User: How can a small helical protein cover a patch of oily side chains while accommodating the charged ones around it? That is the problem at this site on the transcriptional regulatory protein DegU, from an unclassified Bacteroidota organism.

The target sequence, possibly a single domain, is: MAIRIALADDHQLVRKGIRLLLESIEGFKVVAEAANGKELIEEIANINRLPDIALIDVNMPVMDGHETVSVLREKYPELRLIALSVNNDLHVIREMVRLGANAYLFKDSSPAVFRTVLQEVLDKGCYYDKQVIESLLIPENMINGHPTRNGYRNLIRSLSSRELEFIKFCCSELTYKEIADKMNISQRTVDGYRESVFDKLEVKSRTGLVLFAFNAGIYLPEN

The starting 65-residue minibinder is: MLEEFLKSLKGKDPDSAFMAAEGYLNAMRKELKDKGVEDPDDDPEFKRNKARIVSIVFEIIMASR

Computed backbone of the complex, before any changes:
């Protein structure tokens, strides 16, 4: 069965180009298209089977990408969300991840990059460039008197040792299936850890969890 | 033939490149159907040629945005 993709972008030719690219990749099919977030949400609600991935432009009329990601994440916790951006604005990337995006993708990326991001999100539920993630970290020199560092410690104290182990594996290249194997637990138990950790840390995607872990010092990025 | 077509896409505006690619792909489908191929889109050579055309058109469209 083909991987089912929903796509929202307000620029018609860009949307057609993305569709053409996606349908040229073996195993992918565009099942919903929209010019704005409201239309996308309606299209998804009306199809018989949910898409596997939604590609969502950040800047759209009527309902923009920020609101669209937020609504879709709340309504469809398992739907994979990829933000499409023309900007290198790190604040936009951080906010989209905070709202629940599994990945971000620059529209001027090569076809090969599009294929990679889609596959990574399918396999792991996340995609990030480590240098971009490092650029999103809260500077250490702002820790003096900053409540964020103390807040991280309180949240970390709420985690069991197994939950902490799960988080560390999530910062690796492993799929959830591989994490289950490494921890000698079932996939259902991994789902339980994911739900518990996401709730405790108020993160909405594996990419958001990775960002949290780097900010909290749970896992130091490798060079 | 395909190489000349791919070269001709360079320098076209994005709308023209998209239209030319669609026309070329449709012509390839018709040629395959005329040769007795029931489903041109499943033909391995057609798939390879389409992927090459699409990659170029996609880059033209995104560079123009």
């Amino acid at each position: 069965m083909a991987i089912r993709i929903a796509l929202a972008d307000d620029h018609q030719l860009v949307r057609k180009g993305i569709r053409l690219l996606l349908e040229s990749i073996e195993g992918f099919k565009v099942v919903a298209e929209a010019a704005n977030g409201k239309e996308l949400i309606e299209e998804i609600a009306n199809i018989n089977r949910l898409p596997d991935i939604a590609l969502i432009d950040v800047n759209m009329p009527v309902m923009d990408g920020h609101e669209t990601v937020s609504v879709l994440r709340e309504k469809y916790p398992e739907l994979r969300l990829i933000a499409l951006s023309v900007n290198n604005d790190l604040h936009v990337i951080r906010e989209m991840v905070r709202l629940g995006a599994n990945a971000y993708l620059f529209k001027d990326s090569s076809p090969a990059v599009f294929r990679t991001v889609l596959q990574e999100v399918l396999d792991k539920g996340c995609y990030y460039d480590k240098q971009v993630i490092e650029s999103l970290l809260i500077p250490e020199n702002m820790i003096n008197g900053h409540p964020t560092r103390n807040g991280y410690r309180n949240l970390i104290r709420s985690l069991s040792s197994r939950e902490l182990e799960f988080i560390k594996f999530c910062c690796s290249e492993l799929t959830y299936k591989e994490i289950a194997d490494k921890m000698n637990i079932s996939q259902r138990t991994v789902d339980g850890y994911r739900e518990s950790v996401f709730d405790k840390l108020e993160v909405k995607s594996r990419t958001g969890l990775v960002l949290f872990a780097f900010n909290a010092g749970i896992y130091l990025p490798e060079n | 033939m395909l190489e000349e077509f791919l070269k001709s896409l360079k320098g076209k505006d994005p709308d023209s490149a998209f239209m030319a690619a669609e026309g070329y792909l449709n012509a390839m489908r018709k040629e395959l159907k005329d040769k007795g191929v029931e489903d041109p889109d499943d033909d391995p050579e057609f798939k390879r040629n389409k992927a090459r055309i699409v990659s170029i058109v996609f880059e033209i469209i995104m560079a123009s945005r």

Model: Covering nonpolar surface shelters it from water, but the shapes must match, and burying an unpaired charge is costly. Every structure here is computed, and each effect on binding is a judgment from how a prediction model rates the interface, not a measurement.

User: Each change I name is in the binder and is made on the current lead. What does P14G do? Pro14, in helix 2, only grazes the target's Leu13.

Model: It scores above the start and becomes the current lead. Gly14 still just brushes Leu13, and the binder's Phe18 loses contact with that leucine. The contacts don't explain the gain, though removing the rigid ring may let the helix settle.

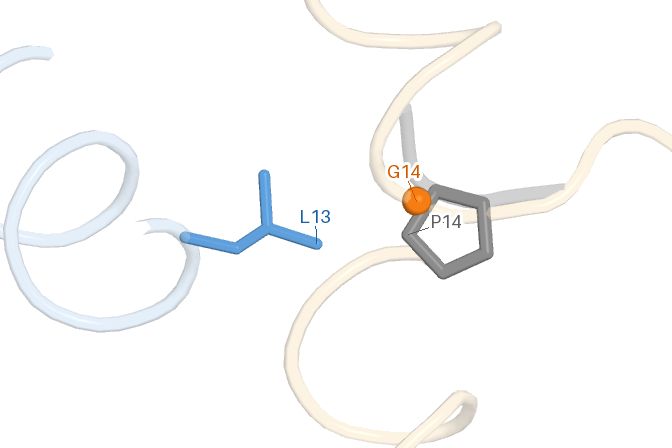
P14G beside the target's Leu13, with the old side chain gray, the new one orange and target residues blue. Here and below, any dashes link polar atoms that lie close in one sampled model; the description keeps to bonds found in a majority of the models.

User: What about K47Y? Lys47, in helix 3, forms a salt bridge with the target's Glu26.

Model: This mutant scores below the current lead, so lysine stays. Tyr47 rests against Glu26 and hydrogen-bonds to the target backbone at Ser24 and Glu26. That apparently fails to make up for losing a positive charge near the glutamate.

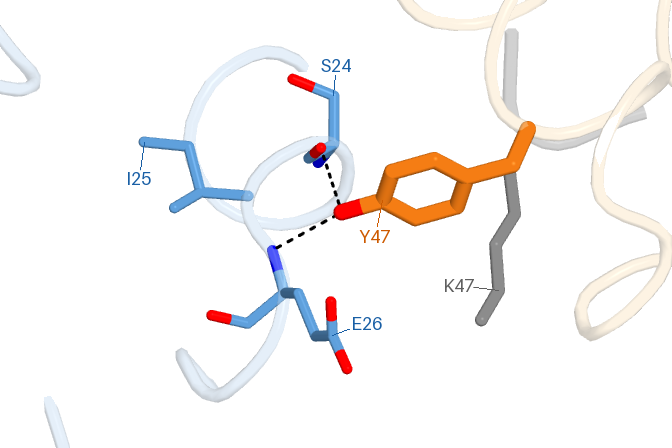
K47Y with the target's Ser24, Ile25 and Glu26.

User: And F58R? Phe58, also in helix 3, sits among the target's Gly17, Ile18, Leu21, Pro111 and Phe114.

Model: It falls far below the current lead and is dropped. The model cannot place the binder reliably, so there are no new contacts to read. This nonpolar pocket probably suits a phenyl ring much better than a charged group.

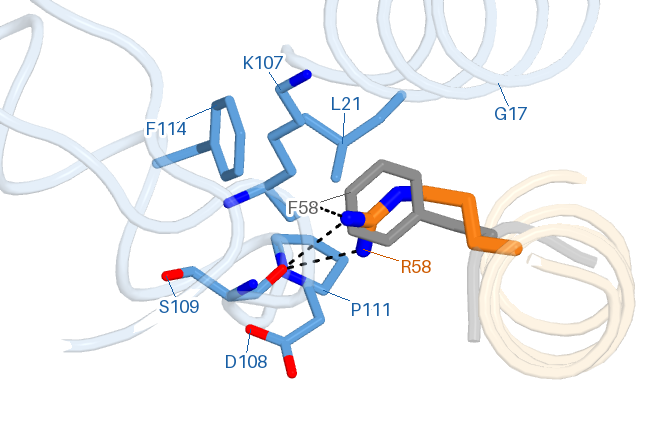
F58R near the target's Gly17, Leu21, Pro111 and Phe114.

User: Suppose K47H and F58G come together, replacing the lysine paired with Glu26 and the ring in that pocket.

Model: The pair scores far below the current lead, with no dependable binding arrangement, and neither is kept. Glycine would leave the pocket empty and could loosen the helix, while histidine is mostly uncharged. Their shares of the loss can't be separated.

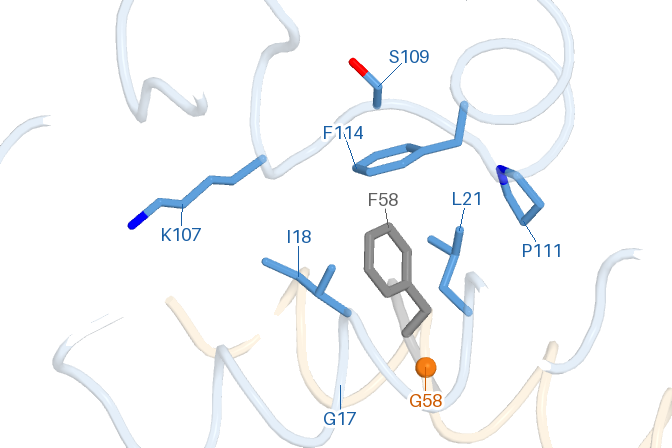
F58G with the target's Ile18, Leu21, Pro111 and Phe114.

User: How does D15L with V54Q fare? Asp15 touches the target's Leu13, while Val54 meets its Leu20, Leu21 and Ser24.

Model: Far below the current lead, so both are discarded. The modelled placement is too uncertain to interpret. Glutamine may be too long and polar beside those leucines, but the change at 15 could also be responsible.

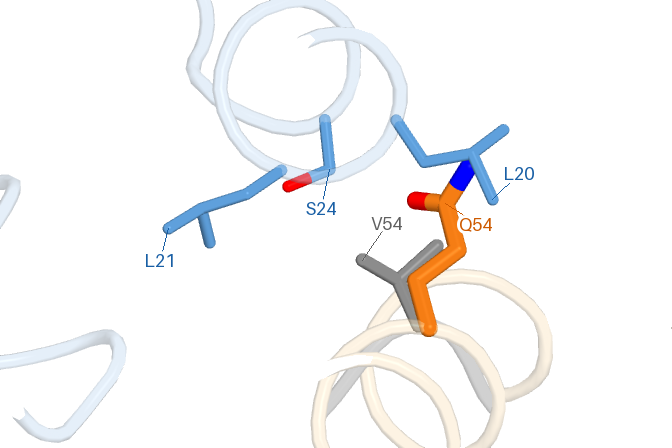
V54Q with the target's Leu20, Leu21 and Ser24.

User: What happens with K33R? Lys33, in helix 2, has no consistent contact with the target.

Model: The mutant scores about level with the current lead, which keeps its lysine. Arg33 finds no steady partner either, and exchanging positive side chains away from the interface would be expected to matter little.

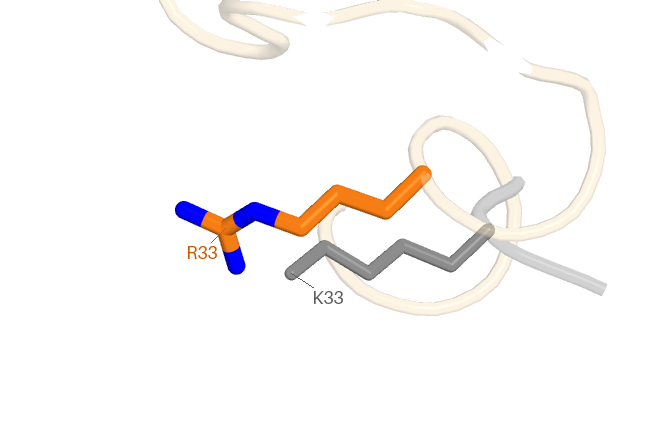
K33R, with no target residue close enough to draw.

User: What about F58A by itself, in the pocket lined by the target's Ile18, Leu21 and Phe114?

Model: It scores far below the current lead, and Phe58 stays. No trustworthy complex emerges. Alanine is nonpolar and favors helices, so the likely problem is that a methyl group cannot fill the ring's space.

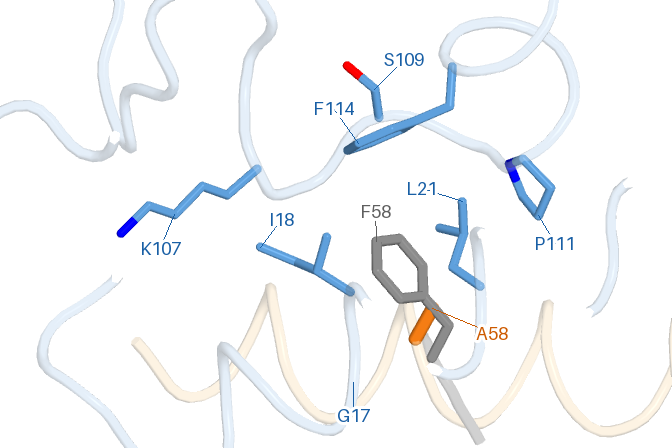
F58A with the target's Ile18, Leu21, Pro111 and Phe114.

User: Take S55D with R65Q. Ser55, in helix 3, skims the target's Pro111, and Arg65, at the binder's tail, lies against the target's Val14.

Model: Together they score far above the current lead, and both carry forward. Asp55 settles against Pro111 and forms a salt bridge with the target's Arg115. Gln65 keeps the Val14 contact, and the binder's Glu59 regains its contact with Pro111. The new charge pair is a plausible cause, but removing a positive charge near the target's Lys107 could also help, so neither change gets sole credit.

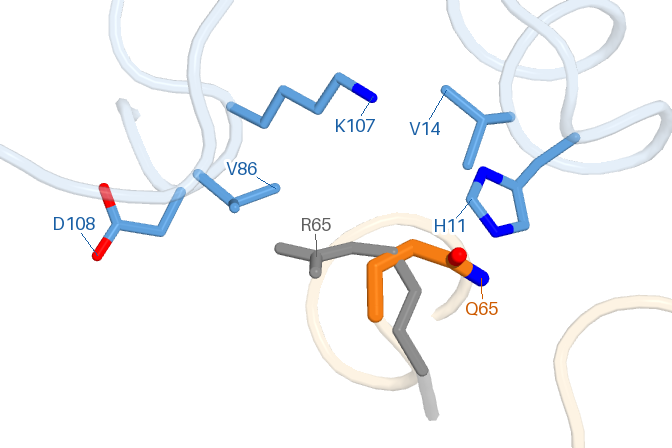
R65Q with the target's His11, Val14 and Lys107.

User: How does K47R affect things, given the lysine's salt bridge to the target's Glu26?

Model: It comes out roughly even with the current lead and isn't adopted. Arg47 touches Glu26 without forming the bridge. Set beside the tyrosine result, this suggests that nearby positive charge matters more than an exact pairing.

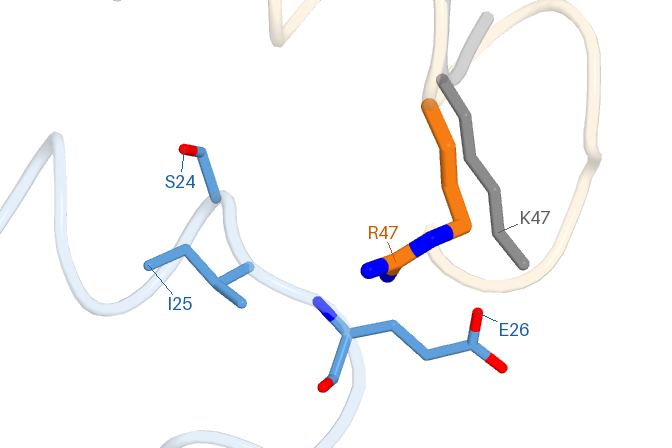
K47R with the target's Ser24, Ile25 and Glu26.

User: And F58W with S64E? Phe58 occupies the nonpolar pocket, and Ser64 makes only glancing contact with the target's Leu13.

Model: This mutant lands far below the current lead and is set aside. Trp58 touches the same pocket residues and adds a hydrogen bond to the backbone of the target's Ser109, while Glu64 remains peripheral. However, the binder's Glu59 loses Pro111 and its Met62 loses the target's Ile18. The larger ring may wedge the helix outward, though the glutamate can't be excluded as a cause.

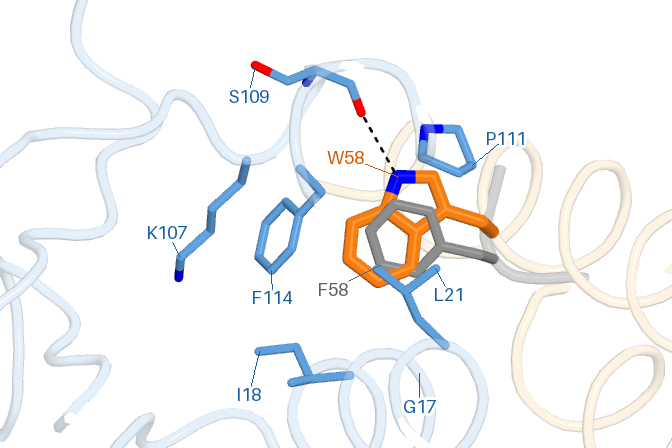
F58W with the target's Ile18, Leu21, Ser109, Pro111 and Phe114.

User: What does V54A do, where valine meets the target's Leu20, Leu21 and Ser24?

Model: It scores above the current lead and takes its place. Ala54 touches only Leu20. The binder's Lys47 lies more closely against Glu26, while Phe58 loses the target's Gly17 and Met62 loses its Lys107. Despite those losses, a small, helix-friendly residue may let helix 3 seat more comfortably.

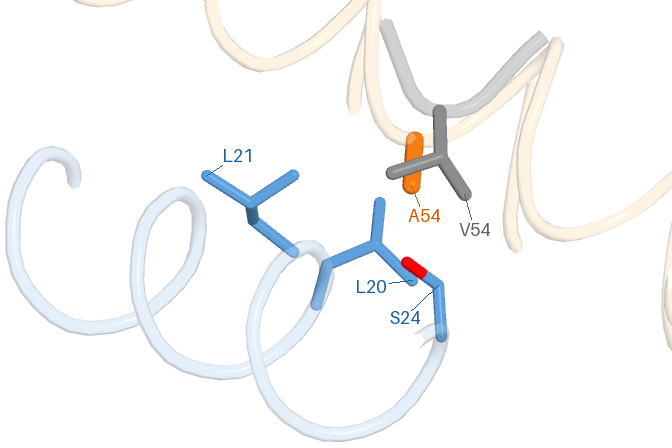
V54A with the target's Leu20, Leu21 and Ser24.

User: Then what about A54E, replacing that alanine against the target's Leu20?

Model: The score drops far below the current lead's, so alanine stays. Glu54 still touches Leu20, but the binder's Lys47 loses Glu26 entirely and its Lys50 leaves Ser24. Farther along, Phe58 and Ile61 gain contact with Gly17, and Met62 with Lys107. A longer, charged side chain beside the leucines probably tilts the helix.

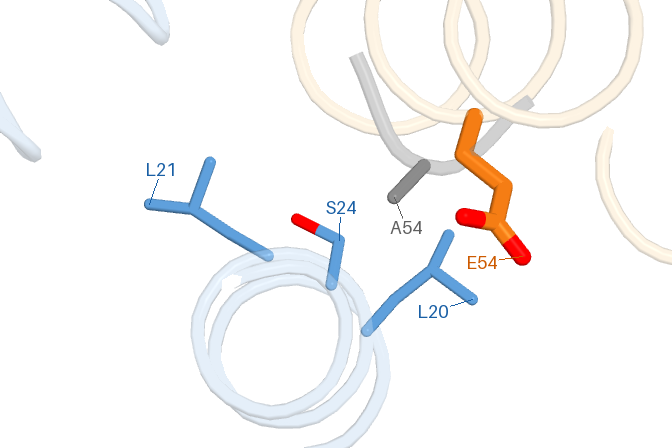
A54E with the target's Leu20, Leu21 and Ser24.

User: How about V57N? Val57, in helix 3, also leans on the target's Leu20.

Model: It scores much the same as the current lead, and valine is retained. Asn57 keeps the Leu20 contact, perhaps because this position is exposed enough for an amide to reach water.

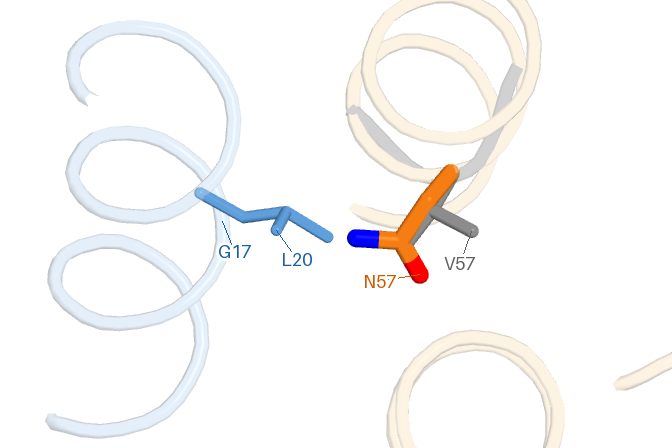
V57N with the target's Gly17 and Leu20.

User: And D55L? Asp55 touches the target's Pro111 and pairs with its Arg115.

Model: That mutant sits far below the current lead, so aspartate remains. Leu55 keeps Pro111 but cannot form the salt bridge. The binder's Lys47, Glu59 and Met62 loosen from Glu26, Pro111 and Ile18 respectively, while Phe58 picks up Gly17 and Met62 picks up Lys107. This supports a role for the negative charge, although leucine's bulk may also hurt.

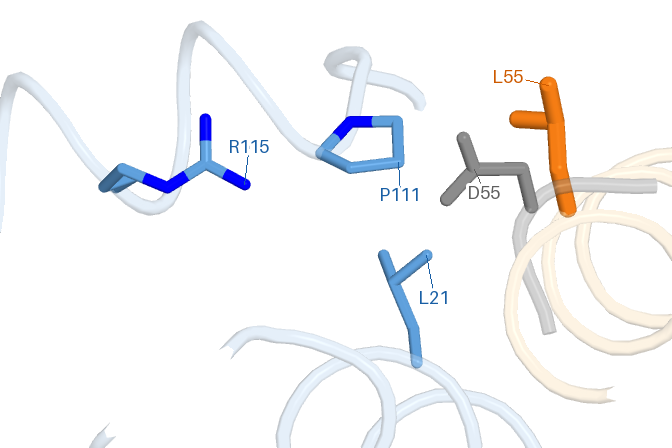
D55L with the target's Leu21, Pro111 and Arg115.

User: What comes of E59D? Glu59, in helix 3, rests on the target's Pro111.

Model: It is about tied with the current lead and is not kept. Asp59 still reaches Pro111, so glutamate's extra length seems unnecessary.

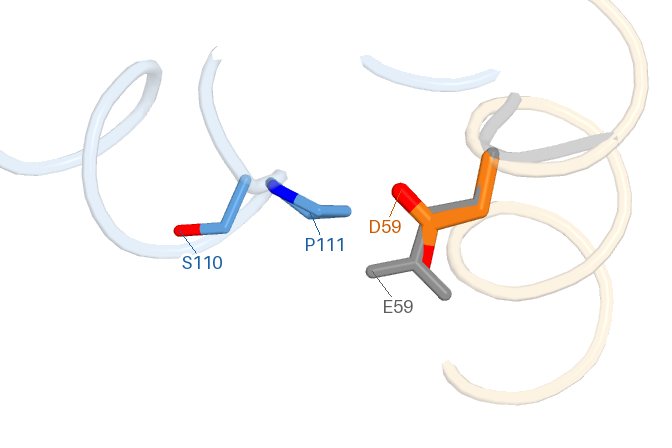
E59D with the target's Ser110 and Pro111.

User: What about G14I, where the binder's glycine just brushes the target's Leu13?

Model: It scores far below the current lead, which keeps Gly14. Ile14 makes fuller contact with Leu13, but the binder's Asp15 loses its own, and Phe58 regains Gly17. With glycine ahead of both proline and isoleucine, bulk here probably interferes with how helix 2 sits.

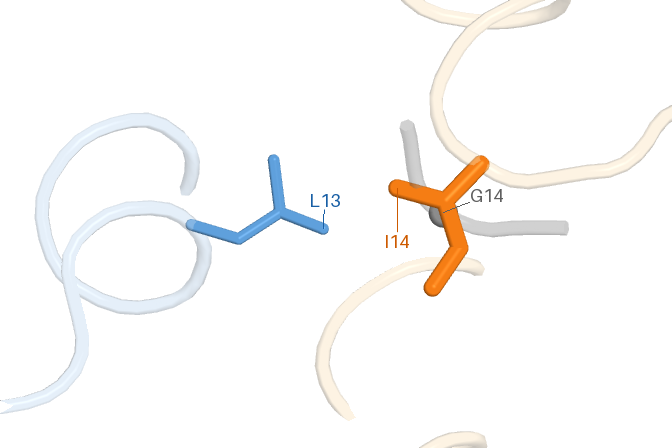
G14I beside the target's Leu13.

User: And E59S, replacing the glutamate against the target's Pro111?

Model: The score is essentially unchanged, and the current lead stands. Ser59 hardly reaches Pro111, suggesting that neither this contact nor the charge contributes much.

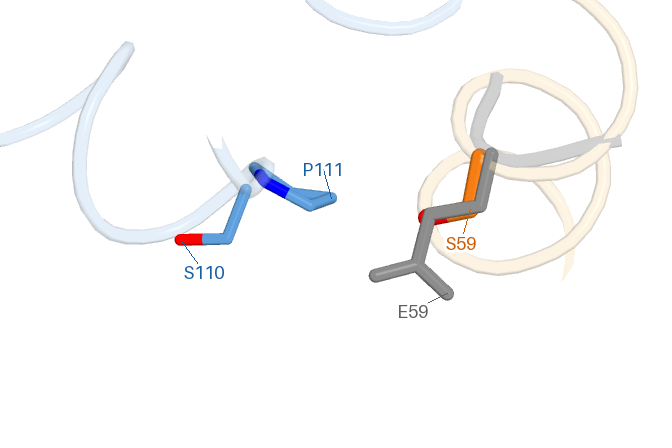
E59S with the target's Ser110 and Pro111.

User: Which design is best overall?

Model: The one carrying P14G, V54A, S55D and R65Q. It scores far above the start, and its interface is predicted with confidence.

Its sequence is: MLEEFLKSLKGKDGDSAFMAAEGYLNAMRKELKDKGVEDPDDDPEFKRNKARIADIVFEIIMASQ

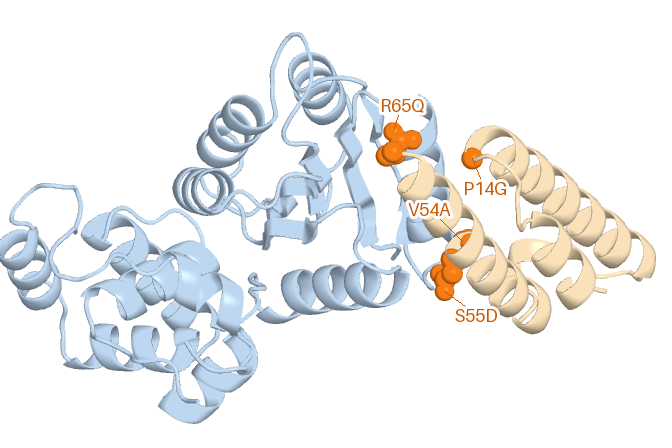
The final complex, with the target pale blue, the binder pale orange and side chains that differ from the start as orange spheres.

User: So what does this target want from a binder?

Model: The predictions favor an interface carried mainly by helix 3, with Phe58 filling the pocket formed by the target's Ile18, Leu21, Pro111 and Phe114. The binder's Ile61 and Met62 extend the nonpolar contact over the target's Leu13, Val14 and Ile18, and its Phe18 covers Lys16 and Leu20, though none of these is varied.

At the rim, they favor aspartate at binder position 55, facing the target's Arg115, and a positive side chain at 47, near its Glu26. Small residues do best, with glycine at 14 and alanine at 54. Glutamine at 65 belongs to the best design, but its own contribution is unknown. Positions 33, 57 and 59 tolerate the changes tried.

The predictions argue against shrinking or charging Phe58, and tryptophan there is doubtful. They also disfavor bulk at 14, glutamate at 54, and trading the charges at 47 and 55 for large uncharged side chains, even where those add contacts.